User: The target is a DUF309 domain-containing protein from the Bacteroidota/Chlorobiota group: MIGSILIDIEEGIKLFNSSDFFAAHDYFEDLWMNAEQKDKLFFQGMVQISVASYHLTHNNLNGAQSQYIKSADKLKNYLPEYYGVNLEKLLNDADKIKRNIANHLVDYRNQIDAGLILKIDFNKK

The starting nanobody, numbered sequentially, is: DVQLVESGGGLVQPGGSLRLSCAASESYIGHRTMAWYRQGPGEQRELVAVITASGRTAYADSVKGRFTISRDNAKNMVYLLMSNLRPEDTAVYYCNRLSRGPWGQGTQVTVSS

Predicted structure:
């Protein structure tokens, strides 16, 4: 009974989309710790993509890339959409920022494009 | 360190009412799902009520219809309004985030004639 209200994805998405990635990871971690087995990898992936985006915006590019890879490995199990989250778009966008990081690490003149900071498309239905 | 301070407990007769308050240091309550728990003598801590950041609520069956959880994010406060209290509601009441975090000292509620 209480468990069903605990799945409040929308608040986590709002935090993520405001680029409050620390708060977003913390929020999704609470959901992950309370998740049923079928949802554990989904929420773990949402934690990791939030951590990755936190690292990206705090100049830890190797940490960001590692966490984007880990998150994609988990979230791919829920393609193309889960709980109203457009995962196909999110993972495609994550691939773009992963490539930007790789190019920057090879040649620092390839600046990190702030326009690639991830946003989540969410359809509450 | 985050500190959670519960207050508003006391001795009350069956059928009475109490309003518990939870204050947190800094903006700990903010966007989090918050909950009230209680622990009776020799019992495990049990979840009583929960409120999401958006204000959605849920209650344990044992208190549904009698207890109301609310929040005031501007004051960094969570509340539990308890009505029609019964002897079995006697417990130490704690507030916390849903899954983890530090625990406060709690506030004792004793329902006895």
């Amino acid at each position: 009974m209480i468990g069903s209200i605990l799945i409040d994805i929308e608040e986590g998405i709002k935090l993520f989309n405001s680029s409050d990635f620390f708060a977003a990871h913390d929020y999704f971690e609470d959901l992950w710790m309370n998740a049923e087995q079928k949802d554990k990898l989904f929420f773990q992936g949402m934690v990791q993509i939030s951590v990755a985006s936190y690292h990206l915006t705090h100049n830890n590019l190797n940490g960001a890339q590692s966490q984007y890879i880990k998150s994609a490995d988990k979230l791919k199990n829920y393609l193309p959409e889960y709980y109203g989250v457009n995962l196909e778009k999110l993972l495609n966008d994550a691939d773009k920022i992963k490539r930007n990081i790789a190019n920057h690490l090879v040649d620092y003149r390839n600046q990190i494009d702030a326009g690639l900071i991830l946003k989540i498309d969410f359809n509450k239905k | 360190d985050v500190q959670l301070v519960e207050s508003g407990g006391g001795l009350v007769q069956p059928g009475g009412s109490l309003r518990l308050s939870c204050a947190a240091s800094e903006s700990y309550i903010g966007h989090r799902t918050m909950a009230w728990y209680r622990q009776g003598p020799g019992e495990q801590r049990e979840l009583v009520a929960v409120i999401t950041a958006s204000g959605r609520t849920a209650y344990a069956d044992s208190v549904k219809g009698r207890f109301t959880i609310s929040r005031d994010n501007a004051k960094n406060m969570v509340y539990l309004l308890m009505s029609n209290l019964r002897p079995e509601d006697t417990a130490v009441y704690y507030c916390n985030r849903l899954s983890r975090g530090p625990w406060g000292q709690g506030t004792q509620v004793t329902v006895s004639s």

Model: All structures and binding changes here come from computational prediction, not from laboratory measurement.

User: What does T33I/S99N do in the nanobody?

Model: It ranks about the same, so the starting design remains the reference. In CDR1, T33 only grazes target Y27, while I33 rests against target L6. In CDR3, position 99 trades packing on target M33 for a hydrogen bond to N34. Binder R100 loses its contacts with target D26 and E29, which may offset the gains.

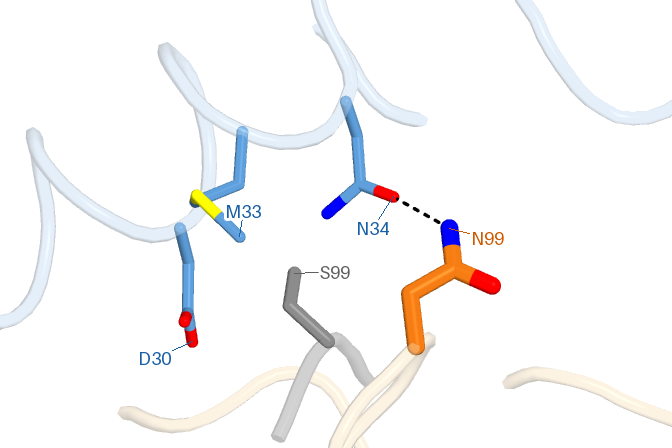
S99N is shown near target D30, M33 and N34, with the old side chain gray, the new one orange and target residues blue. In every panel, a dashed line is a polar contact in that particular model; only those that persist from model to model count as bonds in the text.

User: What about R100L?

Model: This mutant is predicted to bind far worse and is dropped. R100 forms salt bridges with target D26, E29 and D30 and lies against M33. The mutant cannot be placed reliably, but leucine's lack of a charge to pair with this acidic patch is a likely cause.

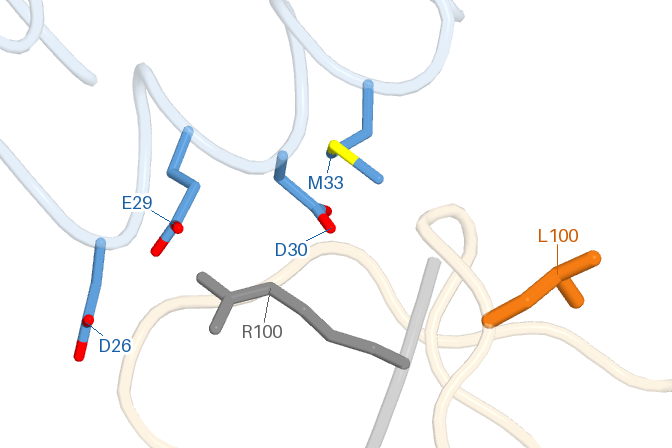
R100L is shown with target D26, E29, D30 and M33.

User: And V50L, in CDR2?

Model: It ranks far lower, leaving the reference unchanged. V50 sits against target I2. No dependable pose emerges for the mutant; leucine is also hydrophobic, so its size or shape may be the problem.

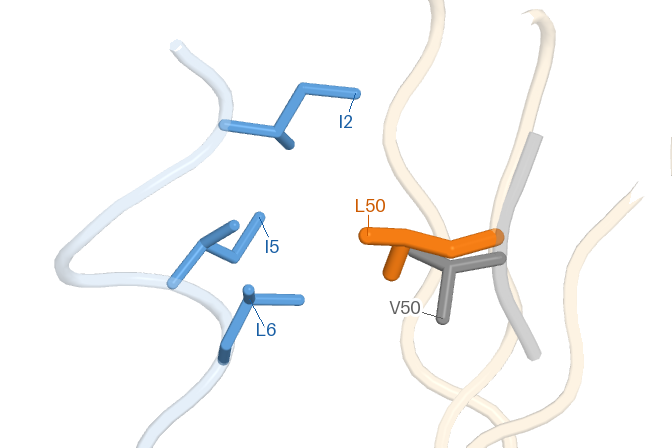
V50L appears beside target I2, L6 and I5.

User: How does A53P fare?

Model: It is predicted to bind better and becomes the reference. Proline packs against target E11 as alanine does, while binder T52 and the S54 backbone gain hydrogen bonds to E11. The ring may steady CDR2 in a suitable shape, outweighing contacts lost by binder H31 and R100.

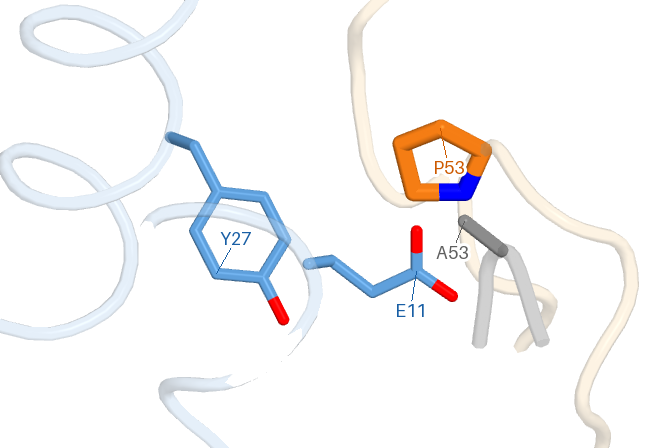
A53P is shown with target E11 and Y27.

User: What happens with T52I/S99P?

Model: The pair is computed to be strongly unfavorable and is not kept. Isoleucine lacks the hydroxyl that suits T52 to hydrogen bonding with target E11, while proline restricts the backbone where S99 skims target D30, M33 and N34. The binding mode is uncertain, and either substitution could be responsible.

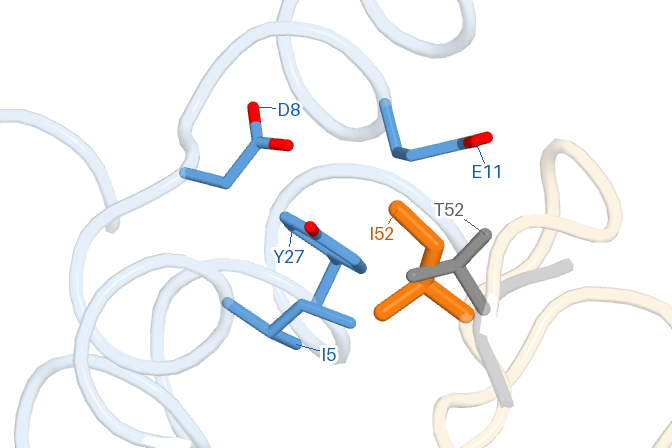
T52I is laid onto the earlier design's pose near target I5, D8, E11 and Y27.

User: And Y59M/R97E/L98Y/S99L?

Model: This set is expected to reduce affinity greatly, so the reference stands. R97 forms salt bridges with target D26 and D30, which would probably repel glutamate. L98 nestles against target L6 and D30, whereas Y59 and S99 make little contact. Charge reversal is a plausible cause, but it is not isolated and the modelled complex is unreliable.

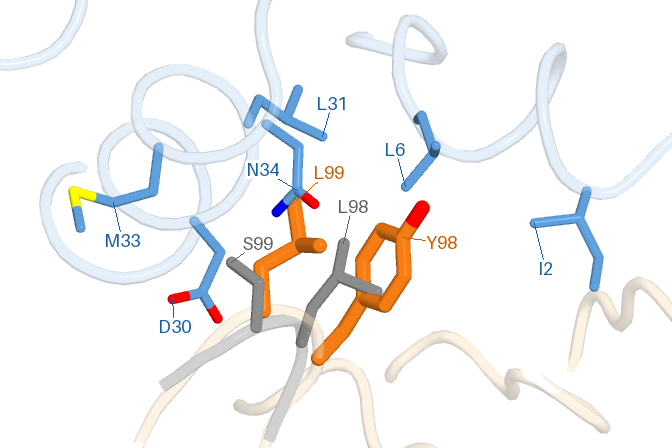
L98Y/S99L is overlaid on the earlier pose with target I2, L6, D30, L31, M33 and N34.

User: What about S54K/A58W/S99Y/R100Y?

Model: It ranks far lower and is discarded. In the reference, S54 hydrogen bonds to target E11, A58 fits against target M1, I2 and I5, and R100 pairs with target E29. Crowding by tryptophan or loss of arginine's charge could matter, though there is no trustworthy pose to check.

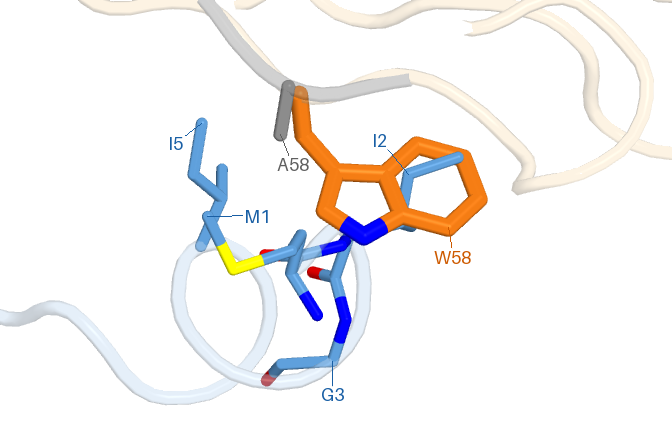
A58W is placed on the earlier pose beside target M1, I2, G3 and I5.

User: What does S99N do alone?

Model: Predicted binding is far worse, so serine stays. N99 replaces glancing contacts with packing and a hydrogen bond at target N34. Elsewhere, binder A58 loses target M1 and binder L98 loses target D30, but other contacts form. These shifts do not readily explain so large a drop.

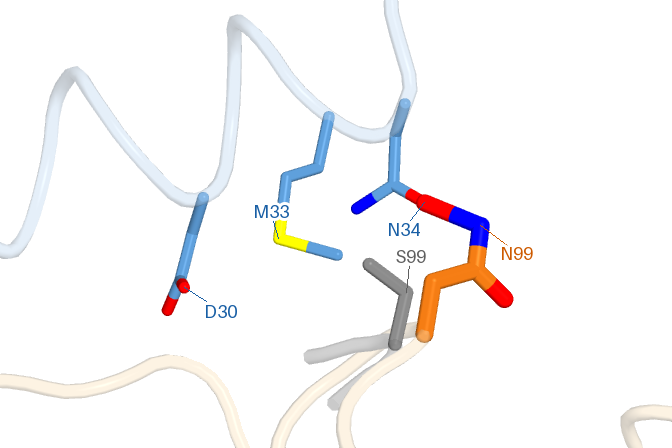
S99N is shown with target D30, M33 and N34.

User: And S99D?

Model: It too is computed to be highly unfavorable and is left behind. Its placement is unresolved, but aspartate would bring negative charge near target D30. Repulsion cannot be the whole story at this position, since neutral asparagine also ranks far lower.

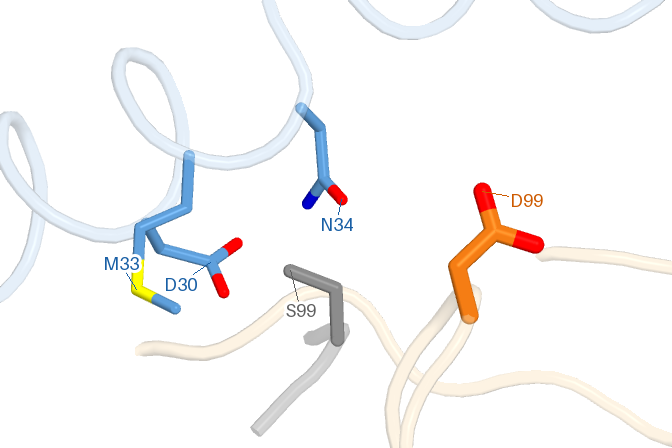
S99D appears near target D30, M33 and N34.

User: How does H31L/R32K/V50I/P53L compare?

Model: A large loss of affinity is expected, and the reference holds. Target D26 takes a hydrogen bond from binder H31 and a salt bridge from R32; leucine's side chain cannot supply the former, and lysine may alter the latter. The mutant also changes V50, against target I2 and I5, and P53, against target E11. With no credible pose, the individual effects remain unclear.

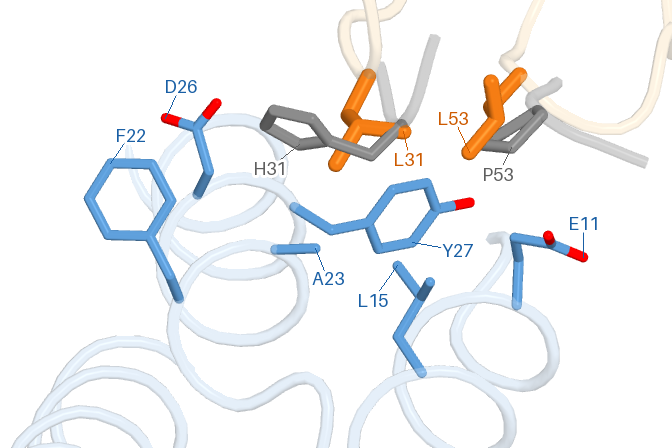
H31L/P53L is laid onto the earlier pose with target E11, L15, F22, A23, D26 and Y27.

User: What about T33I/S54Q?

Model: This mutant ranks higher and becomes the reference. I33 packs against target I5 and Y27, which threonine only brushes, suggesting a better hydrophobic fit. Q54 still hydrogen bonds to target E11, although its backbone bond and binder T52's contacts with E11 disappear. Binder R100 regains its salt bridge to target D26. Neither substitution can be credited alone.

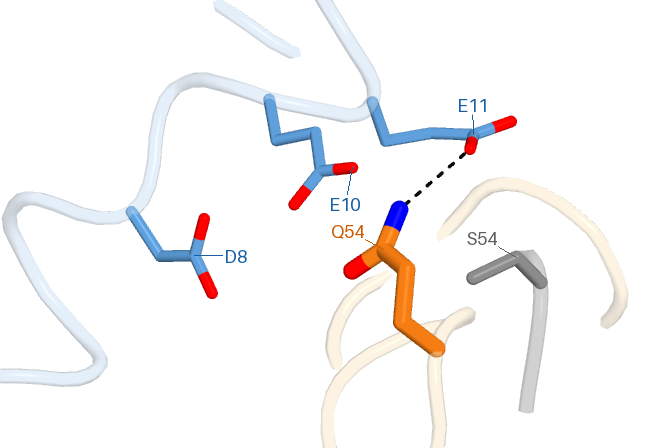
S54Q is shown with target D8, E10 and E11.

User: And T52N/G55N/L98P/S99N?

Model: Together they are expected to enhance affinity, and all are carried forward. Position 52 exchanges packing on target I5 for a hydrogen bond to D8, while position 55 makes no lasting contact either way. P98 keeps the contact with target L6 and adds a backbone hydrogen bond to N34. N99 bonds to the backbone of target M33, whereas serine bonds to N34, and binder R56 gains a salt bridge to target E10. Given its earlier results, S99N may depend on its neighbors or simply be outweighed here.

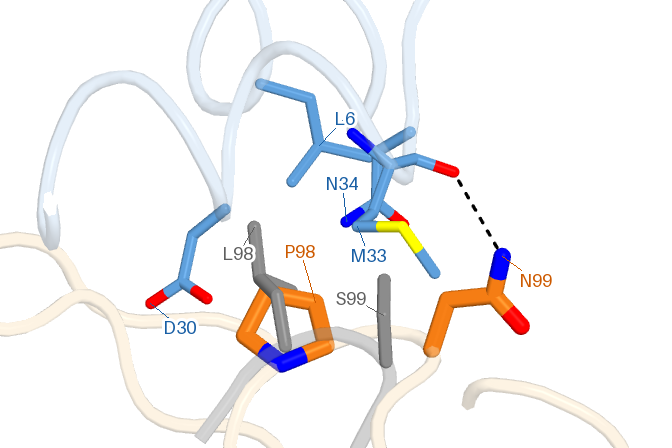
L98P/S99N is shown with target L6, D30, M33 and N34.

User: What does R97K do?

Model: It is predicted to bind far worse, so arginine stays. R97 bridges target D26 and D30 and also packs against D30, while lysine keeps only the D30 salt bridge. Positive charge alone seems insufficient: arginine's broad guanidinium group probably spans these carboxylates as lysine's amine cannot.

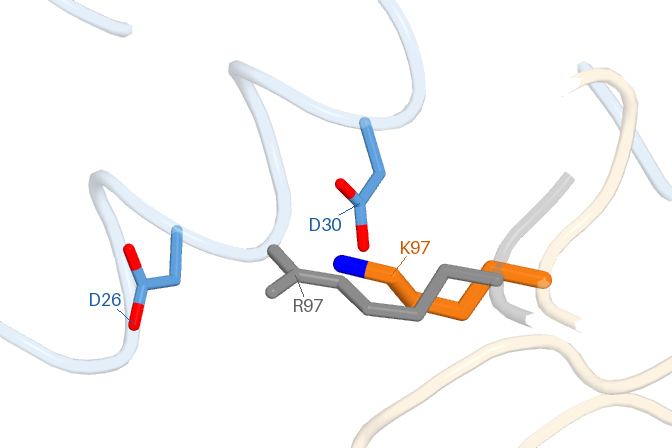
R97K appears with target D26 and D30.

User: How about Q54L?

Model: The substitution is computed to be favorable and joins the reference. Glutamine's hydrogen bond to target E11 gives way to leucine packing against target E10. Glutamate has a nonpolar stem, and covering it may be worth more than a hydrogen bond that competes with water.

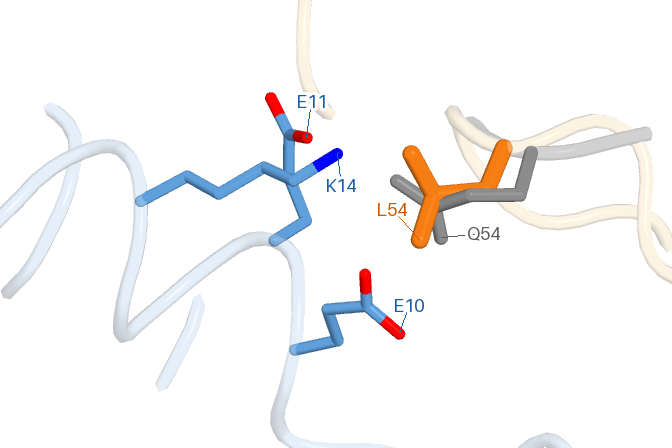
Q54L is shown near target E10, E11 and K14.

User: And Y59W?

Model: Predicted binding is essentially unchanged, and the reference keeps tyrosine. Either ring only grazes target I2, so the larger one apparently has little to add.

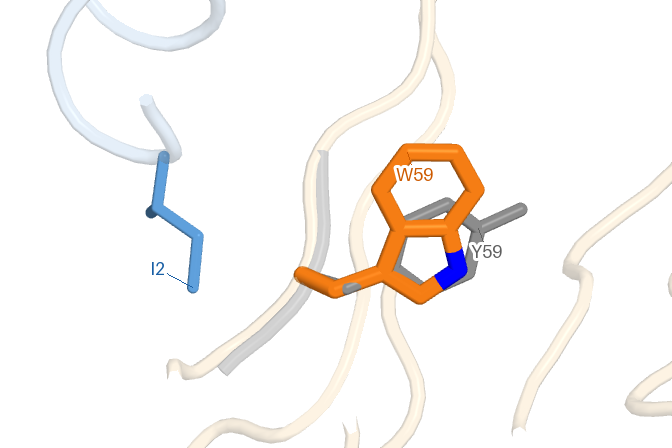
Y59W is shown beside target I2.

User: What happens with P53S?

Model: It ranks lower, so proline is retained. P53 lies against target E11 and Y27. Serine keeps the E11 packing and adds a hydrogen bond there, but loses Y27. Since alanine also ranks below proline, the ring's rigidity or nonpolar surface may be what helps.

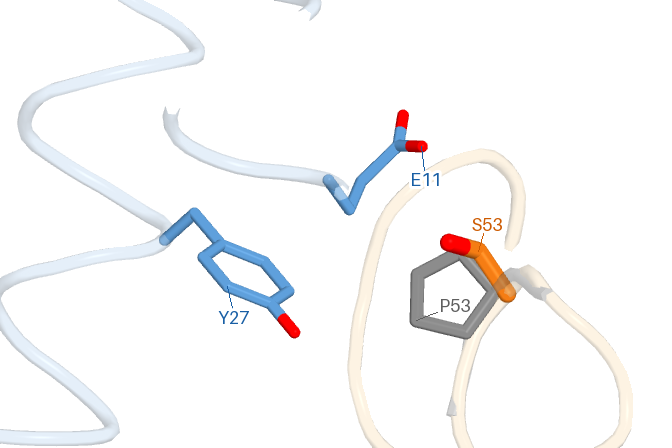
P53S appears with target E11 and Y27.

User: And H31R?

Model: It is expected to reduce affinity and is not adopted. H31 hydrogen bonds to target E11 and rests on L15. Arginine gives these up for a salt bridge with target D20, suggesting that the compact ring suits this site better than a long, flexible side chain.

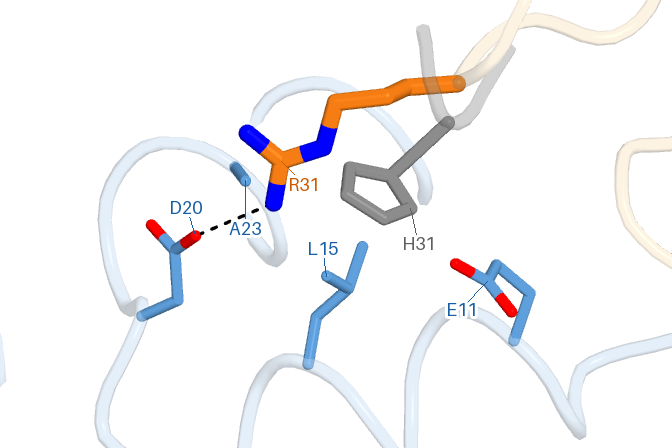
H31R is shown with target E11, L15, D20 and A23.

User: Which design ranks highest overall, and what does this target want?

Model: The best carries T33I/T52N/A53P/S54L/G55N/L98P/S99N, has a confidently modelled interface and is predicted to bind far better than the start: DVQLVESGGGLVQPGGSLRLSCAASESYIGHRIMAWYRQGPGEQRELVAVINPLNRTAYADSVKGRFTISRDNAKNMVYLLMSNLRPEDTAVYYCNRPNRGPWGQGTQVTVSS

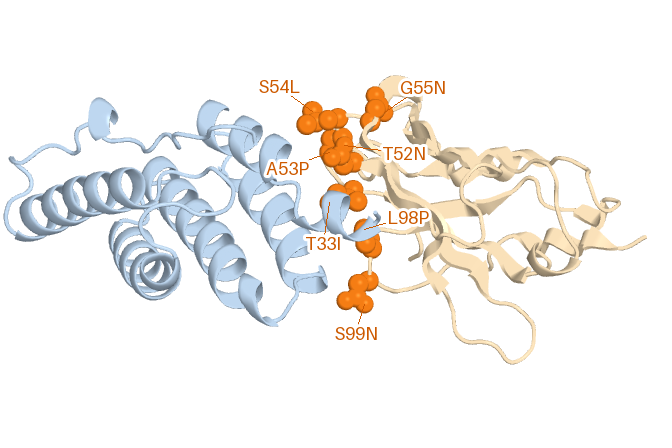
The whole final complex shows the target in pale blue and the binder in pale orange, with side chains that differ from the start as orange spheres.

The predictions favor arginines facing the target's acidic D26, E29 and D30. Single substitutions support this for binder R97 and R100, while R32 also pairs with D26. Binder R56 meets the acidic target residues D8 and E10.

They also favor compact hydrophobic side chains, V50 and A58, beside framework L47 around target I2. Binder I33 and P53 cover target Y27, binder L54 rests on target E10, and binder H31 reaches target E11 and L15. N52, P98 and N99 supply hydrogen bonds, but are supported only as a group with N55.

The changes to avoid are lysine at 97, leucine at 50 or 100, serine at 53, arginine at 31, and aspartate or asparagine introduced alone at 99. A new hydrogen bond or salt bridge does not by itself improve predicted binding, particularly when it costs existing packing.